The target is a bacterial LamG domain-containing protein: MNGLELWLRSDMGVVAKQGRVSRWLDQSGHGRDGIMDSAPKQPALIAAALNALPVVRFDGAQSLYLKTPLQPEAFTVFVVGKNNERDETFSMILGPGGNLPNNQLRWENGSEVLAVGRGNDLPAVRTSVGDTRAYHLLTARYDGTTLDIHMNGDLAGSHKVKTTGPWVLAQVGAYFSEAYGKADLAEVLIYSQAFPAAERASVEAELKSWYGLR

The starting binder is a nanobody, numbered sequentially along its chain: EVQLLESGGGEVQPGGSLRLSCAASGFTFRKYNMSWYRQAPGKQREWVSTILRSGFTHYAESVKGRFTISRDNAKNTLYLQMSSLRAEDTAVYYCAKVKGLVLATSVSDVDYWGQGTLVTVKP

In silico complex, binder last:
Amino acid sequence: MNGLELWLRSDMGVVAKQGRVSRWLDQSGHGRDGIMDSAPKQPALIAAALNALPVVRFDGAQSLYLKTPLQPEAFTVFVVGKNNERDETFSMILGPGGNLPNNQLRWENGSEVLAVGRGNDLPAVRTSVGDTRAYHLLTARYDGTTLDIHMNGDLAGSHKVKTTGPWVLAQVGAYFSEAYGKADLAEVLIYSQAFPAAERASVEAELKSWYGLR
Amino acid sequence: EVQLLESGGGEVQPGGSLRLSCAASGFTFRKYNMSWYRQAPGKQREWVSTILRSGFTHYAESVKGRFTISRDNAKNTLYLQMSSLRAEDTAVYYCAKVKGLVLATSVSDVDYWGQGTLVTVKP
Repeated sequence: MNGLELWLRSDMGVVAKQGRVSRWLDQSGHGRDGIMDSAPKQPALIAAALNALPVVRFDGAQSLYLKTPLQPEAFTVFVVGKNNERDETFSMILGPGGNLPNNQLRWENGSEVLAVGRGNDLPAVRTSVGDTRAYHLLTARYDGTTLDIHMNGDLAGSHKVKTTGPWVLAQVGAYFSEAYGKADLAEVLIYSQAFPAAERASVEAELKSWYGLR
Repeated sequence: EVQLLESGGGEVQPGGSLRLSCAASGFTFRKYNMSWYRQAPGKQREWVSTILRSGFTHYAESVKGRFTISRDNAKNTLYLQMSSLRAEDTAVYYCAKVKGLVLATSVSDVDYWGQGTLVTVKP
């Protein structure tokens, strides 16, 4: 089992009408397509935004719901994108898709990332990563004990996380209908395993080269 | 329909060279990592080499320095240049389309397989 659970990439599988994205088709083979049927809530497809490749833009009111949620116990998440929120507040990347006390991944301000295990008094892991308002690669790796956050391939923080319930993810660009992101997203991969350092670094080098990241 | 069609196999003397080709169709070739695997008689299929969509290359230790993987995205073709061949390189060689962005060192990392081409290194 290769553990690939979700693969959203902006250069294929983006179904858009007049630049509004109704579907972002999952390339993992698991059929976890991101879906938004309501046109005002659909993110935008922006051509040639990053290294001549497109991005999907969320502007504070949009999201995509995954057709089938995922609940990895261990994981490696890769995100290529940019925080477009200019205020010193959060900007959502991934959420649980319902009113569930479950995992989030978000930019917390211009320089931090927050990963939350559950919505109640669960370990919130806050990591200083540097300028999130430039295009970057963010990696979150959890082995059942330790959560690591990498920024552009460099370890930004390593946190011991107490055992929690399943990490449920079902939404891109929002936490249900309560919190939204302003984000450009080029690629999202989620694996249900904590990658060894060499494999993580290989995927990170590939993504950095593909998108022209420093 | 994804198709991967290997060619270039055959018999060769020890120390010899062969070039394998894999013609790909049914997907956007340049957007995927691609691998070679091999299976010797009575053994499990093993990873040989991967070339990433970015062009980075990776090799199993047993072939490093002797084999070169490459791709021609204009022709949708994957190659394996094999040199300094040994008896233990005798196997059916498979072209593979990789799931995700990993190196595909496990058979579970493969999306689609080719039908294989036989390489025989004479004793």

All structures and effects on binding described here are computed predictions, not measurements.

Binder L52, in CDR2, rests against target E206. Does changing L to N at position 52 weaken predicted binding?

Result: No, it strengthens it, and this candidate becomes the running best. N52 still touches E206, while binder S54 settles against that glutamate and binder L101 loses touch with it. A polar amide may suit this charged neighbour better than leucine does.

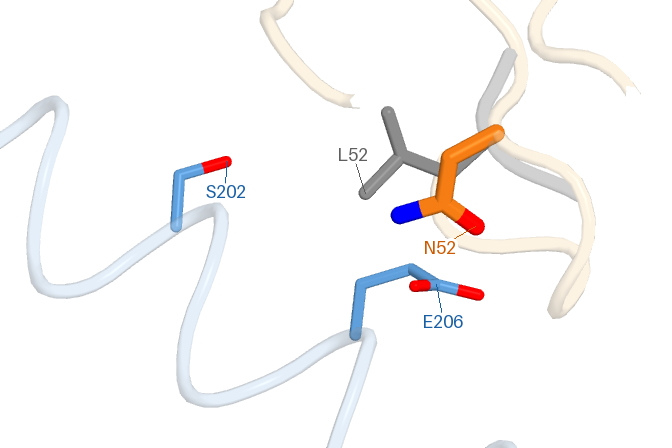
L to N at position 52, with the old side chain gray, the new one orange, and target S202 and E206 blue. The close-ups each come from a single predicted structure, whose polar contacts are dashed; the description keeps to bonds found in a majority of the models.

Binder D109, in CDR3, touches target M1 and hydrogen-bonds to the backbone of M1 and N2. True or false: a candidate with D to M at position 109 would outperform the running best?

Result: False, it is predicted to underperform badly. It cannot be placed reliably on the target, perhaps because methionine cannot replace the carboxylate's hydrogen bonds.

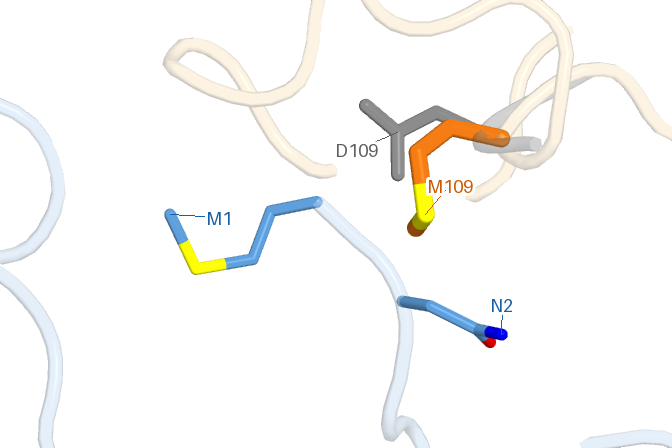
D to M at position 109, overlaid on the earlier pose beside target M1 and N2.

Binder R53, in CDR2, forms salt bridges with target E187 and E206, lies against W210 and sits near the like-charged R9. True or false: R to K at position 53 strengthens binding?

Result: False; predicted binding gets much weaker, and no dependable binding arrangement emerges. Lysine keeps the charge, so arginine's reach and broad, flat tip probably matter too.

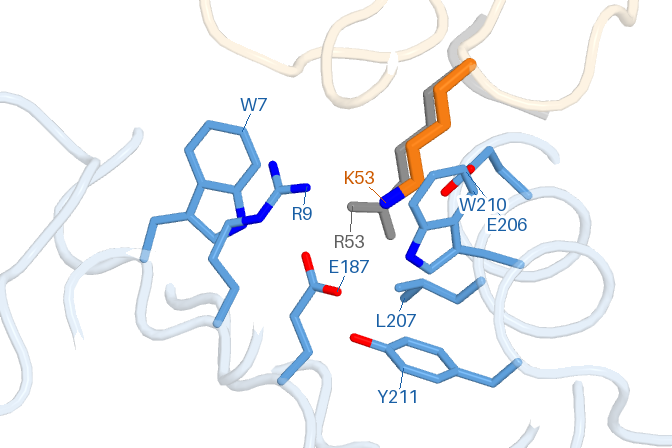
R to K at position 53, overlaid on the earlier pose near target E187, E206 and W210.

Binder V102, in CDR3, nestles against target Y191, F195 and E199. Is V to Y at position 102 affinity-enhancing, affinity-reducing or affinity-neutral?

Result: Strongly affinity-reducing, in the prediction. Tyrosine reaches additional target residues, M1, N2 and V203, and its backbone bonds to Y191. However, binder L101 loses its own bond to Y191, binder K31 its salt bridge to target D11, and binder Y32 its contact with target W7. The large ring may push the binder out of register.

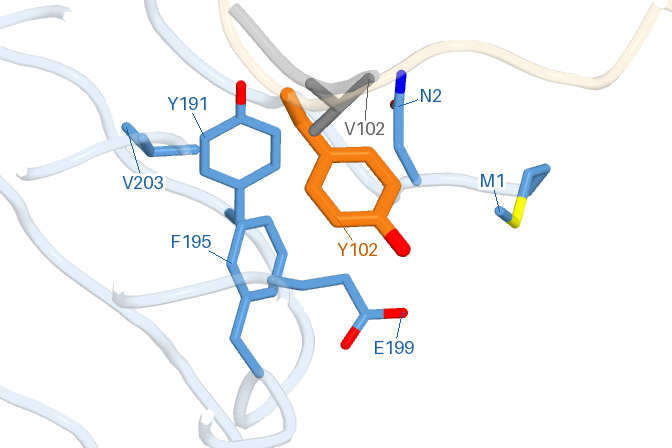
V to Y at position 102, with target M1, N2, Y191, F195, E199 and V203.

Binder L103 touches target S202, and its backbone hydrogen-bonds to E199. With L to I at position 103, does the binder gain or lose affinity, and why?

Result: It gains predicted affinity, and the change joins N52 in the running best. Isoleucine makes the same contacts, so they do not explain the gain.

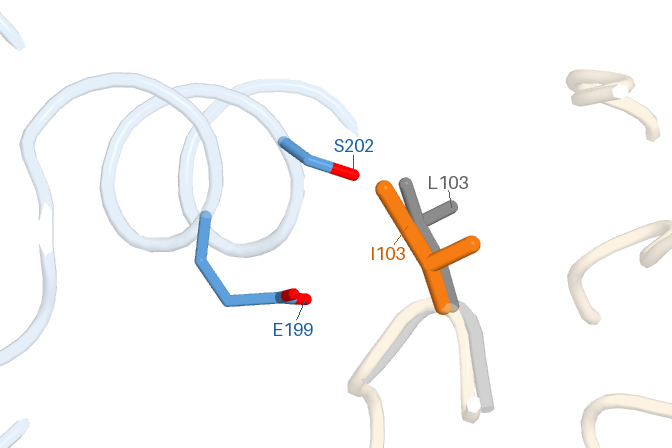
L to I at position 103, with target E199 and S202.

Binder V102 still sits against target Y191, F195 and E199. If you tried V to I at position 102, what outcome would you anticipate?

Result: A decline in predicted binding. Isoleucine keeps those partners, but binder L101 loses contact with target V203. Together with the tyrosine result, this suggests little room for anything larger than valine.

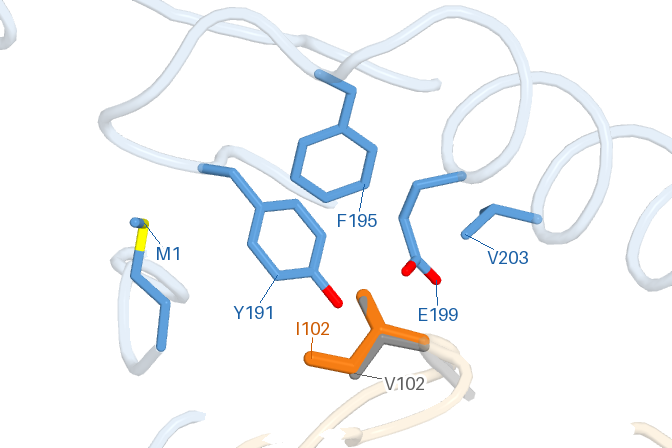
V to I at position 102, with target Y191, F195, E199 and V203.

Binder N52 lies against target E206. Does changing N to M at position 52 weaken binding?

Result: No, it is predicted to strengthen it, so the running best now carries M52 and I103. Methionine also touches E206. Binder S54 trades its packing on that glutamate for a further hydrogen bond to it and one to the backbone of target W210, while binder L101 parts from target V203. Since asparagine and methionine both improve on leucine, letting S54 settle well may matter more than polarity.

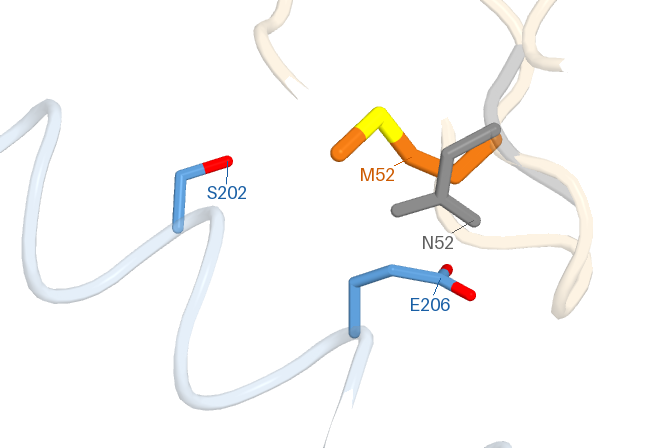
N to M at position 52, with target S202 and E206.

Binder K31, in CDR1, forms a salt bridge and a hydrogen bond with target D11, touches M12 and bonds through its backbone to R9. True or false: a candidate with K to W at position 31 would outperform the running best?

Result: False, its modelled binding is far poorer. Tryptophan keeps the bond to R9 and touches target D11 and W210, but offers no charge. Binder Y32 also loses target M12, and binder L101 its bond to target Y191. The missing charge and added bulk probably both contribute.

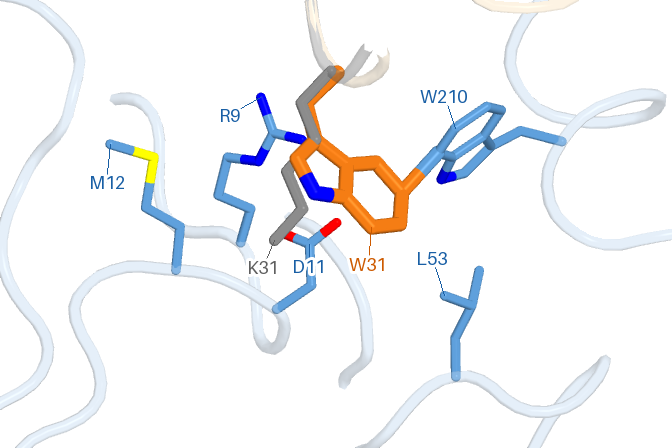
K to W at position 31, with target R9, D11, M12 and W210.

Binder G100, in CDR3, only grazes target L4, W7 and Y191. True or false: G to S at position 100 strengthens binding?

Result: False; computed binding falls sharply, and the binder's placement becomes uncertain. There may be no space for a side chain, or the loop may need a backbone shape that favors glycine.

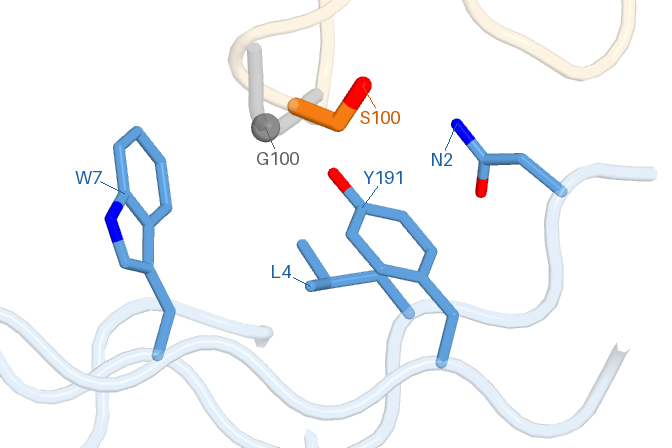
G to S at position 100, overlaid on the earlier pose near target N2, L4, W7 and Y191.

Binder R53 pairs with target E187 and E206 and leans on W210. How would you categorise R to H at position 53: affinity-enhancing, affinity-reducing or affinity-neutral?

Result: Affinity-reducing, by a large predicted margin. Histidine touches E206 and W210 and hydrogen-bonds to E206, but both salt bridges vanish, probably because it is shorter and mostly uncharged. Binder K31 gains contact with target W210, while binder S54 loses its bond there and binder F56 parts from target E206.

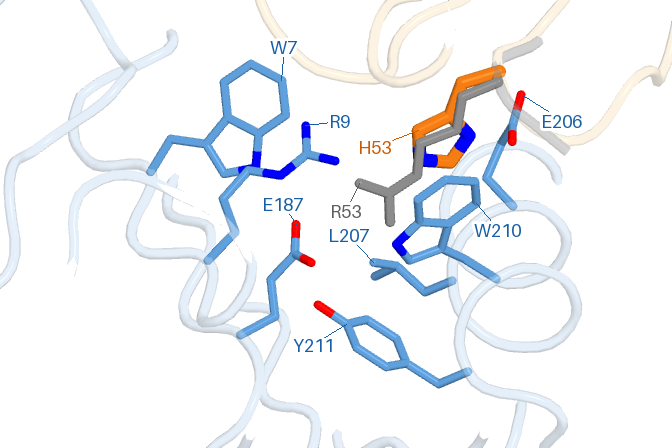
R to H at position 53, with target R9, E187, E206 and W210.

Binder R53 therefore keeps its place by the two target glutamates. Does R to N at position 53 gain or lose affinity compared with the running best, and why?

Result: It loses a great deal of predicted affinity, with no trustworthy bound structure. A short, neutral amide presumably cannot span the two carboxylates.

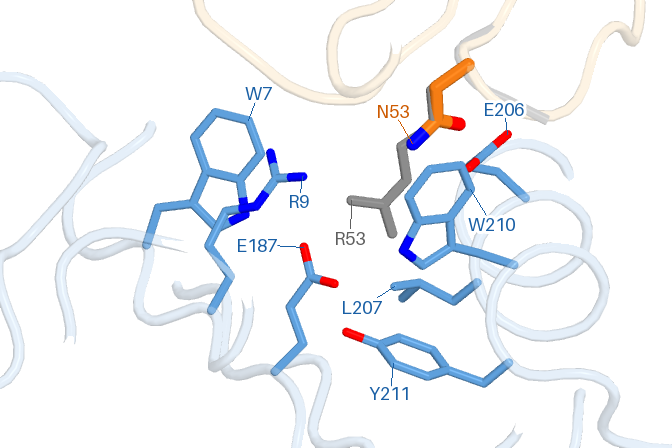
R to N at position 53, overlaid on the earlier pose near target E187, E206 and W210.

Binder F56, in CDR2, covers A205, E206 and S209 on a target helix. What would you expect from F to V at position 56?

Result: A steep decline in modelled binding. Valine makes no lasting contact with the target, and seems too short to reach the helix. Binder K31 also loses its salt bridge to target D11, and binder S54 its bond to target W210.

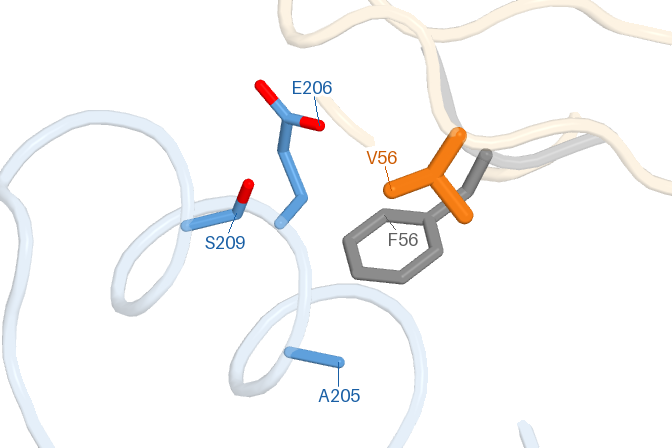
F to V at position 56, with target A205, E206 and S209.

Binder Y32, in CDR1, presses against target W7 and M12. Does Y to W at position 32 weaken binding?

Result: No, predicted binding looks about the same, and the running best keeps Y32. Tryptophan touches the same residues, although binder K31 loses its salt bridge to target D11. Either aromatic ring appears able to cover this nonpolar patch.

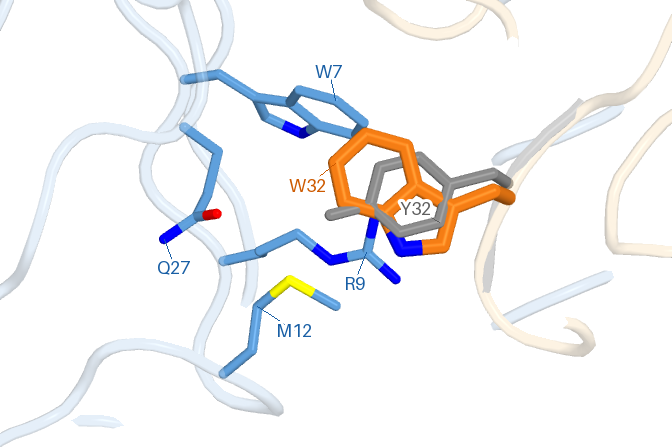
Y to W at position 32, with target W7, R9, M12 and Q27.

Binder L101, in CDR3, sits among target W7, L189 and L207, its backbone bonded to Y191. True or false: a candidate with L to Y at position 101 would outperform the running best?

Result: False, it is expected to bind far less well, and the complex cannot be modelled with confidence. This hydrophobic pocket probably cannot accommodate a long, rigid ring with a polar tip.

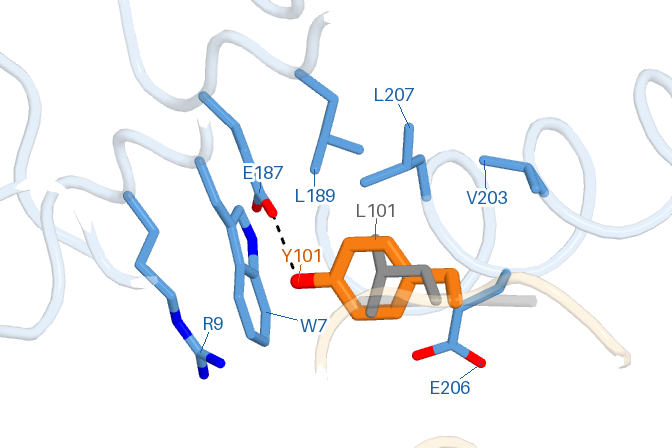
L to Y at position 101, overlaid on the earlier pose near target W7, L189 and L207.

Besides its salt bridges, binder R53 contacts the ring of target W210. True or false: R to F at position 53 strengthens binding?

Result: False; predicted binding is much weaker, with no reliable placement. Any aromatic packing that phenylalanine might offer apparently cannot replace the pairing with target E187 and E206.

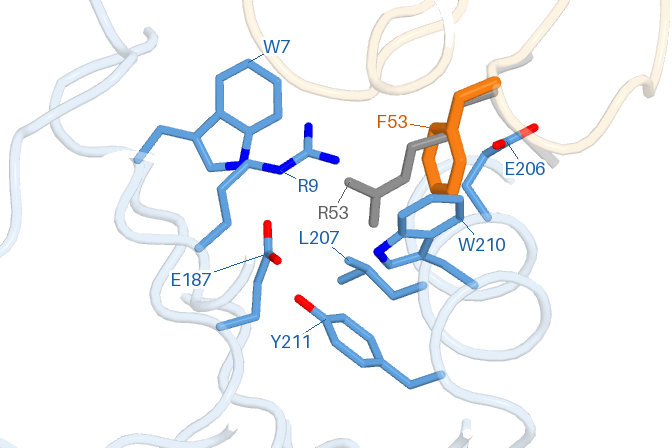
R to F at position 53, overlaid on the earlier pose near target E187, E206 and W210.

Binder G100 makes only glancing contact with target L4, W7 and Y191. Is G to A at position 100 affinity-enhancing, affinity-reducing or affinity-neutral?

Result: Severely affinity-reducing, as computed, and no convincing complex appears. Alanine fares poorly just as serine does, which points to space or backbone shape more than polarity.

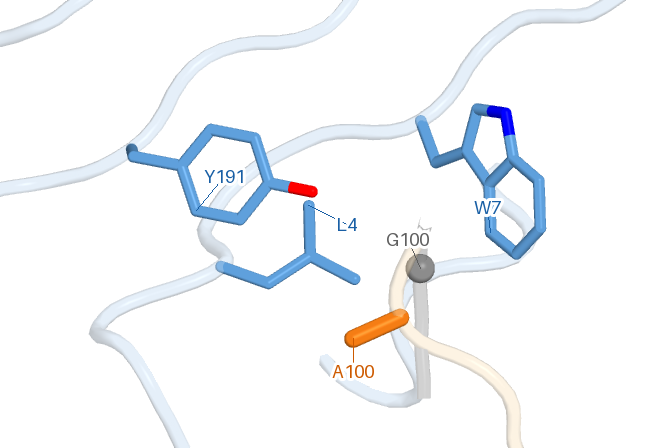
G to A at position 100, with target L4, W7 and Y191.

The best design overall carries L to M at position 52 and L to I at position 103. Its interface is confidently modelled, and it is predicted to bind far better than the start: EVQLLESGGGEVQPGGSLRLSCAASGFTFRKYNMSWYRQAPGKQREWVSTIMRSGFTHYAESVKGRFTISRDNAKNTLYLQMSSLRAEDTAVYYCAKVKGLVIATSVSDVDYWGQGTLVTVKP

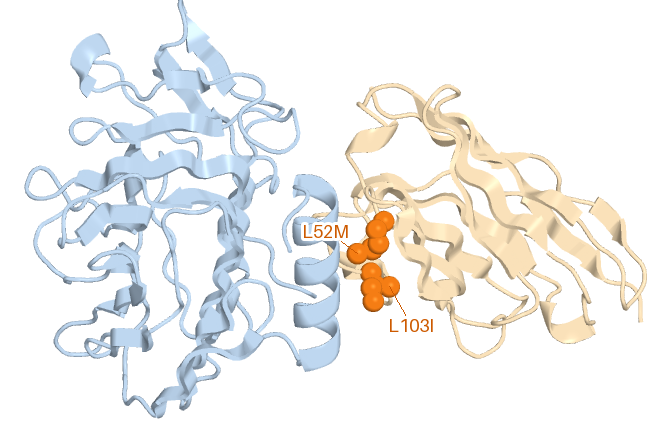
The whole final complex, with the target pale blue, the binder pale orange and the side chains that differ from the start as orange spheres.

Against this target, the predictions favor a binder that combines charge pairing with closely fitted nonpolar side chains. In CDR2, they favor arginine at 53 for target E187 and E206, and a large ring at 56 against the helix. Methionine is the best residue tried at 52, possibly because it helps binder S54 form hydrogen bonds.

In CDR3, they favor glycine at 100, leucine at 101 in the pocket of target W7, L189 and L207, compact valine at 102, isoleucine at 103, and aspartate at 109 to hydrogen-bond with the start of the target chain. In CDR1, they favor lysine at 31 beside target D11, and either tyrosine or tryptophan at 32.

The predictions argue against adding bulk at binder positions 100 to 102, shrinking F56, putting large nonpolar residues at 31 or 109, or replacing R53, even with lysine.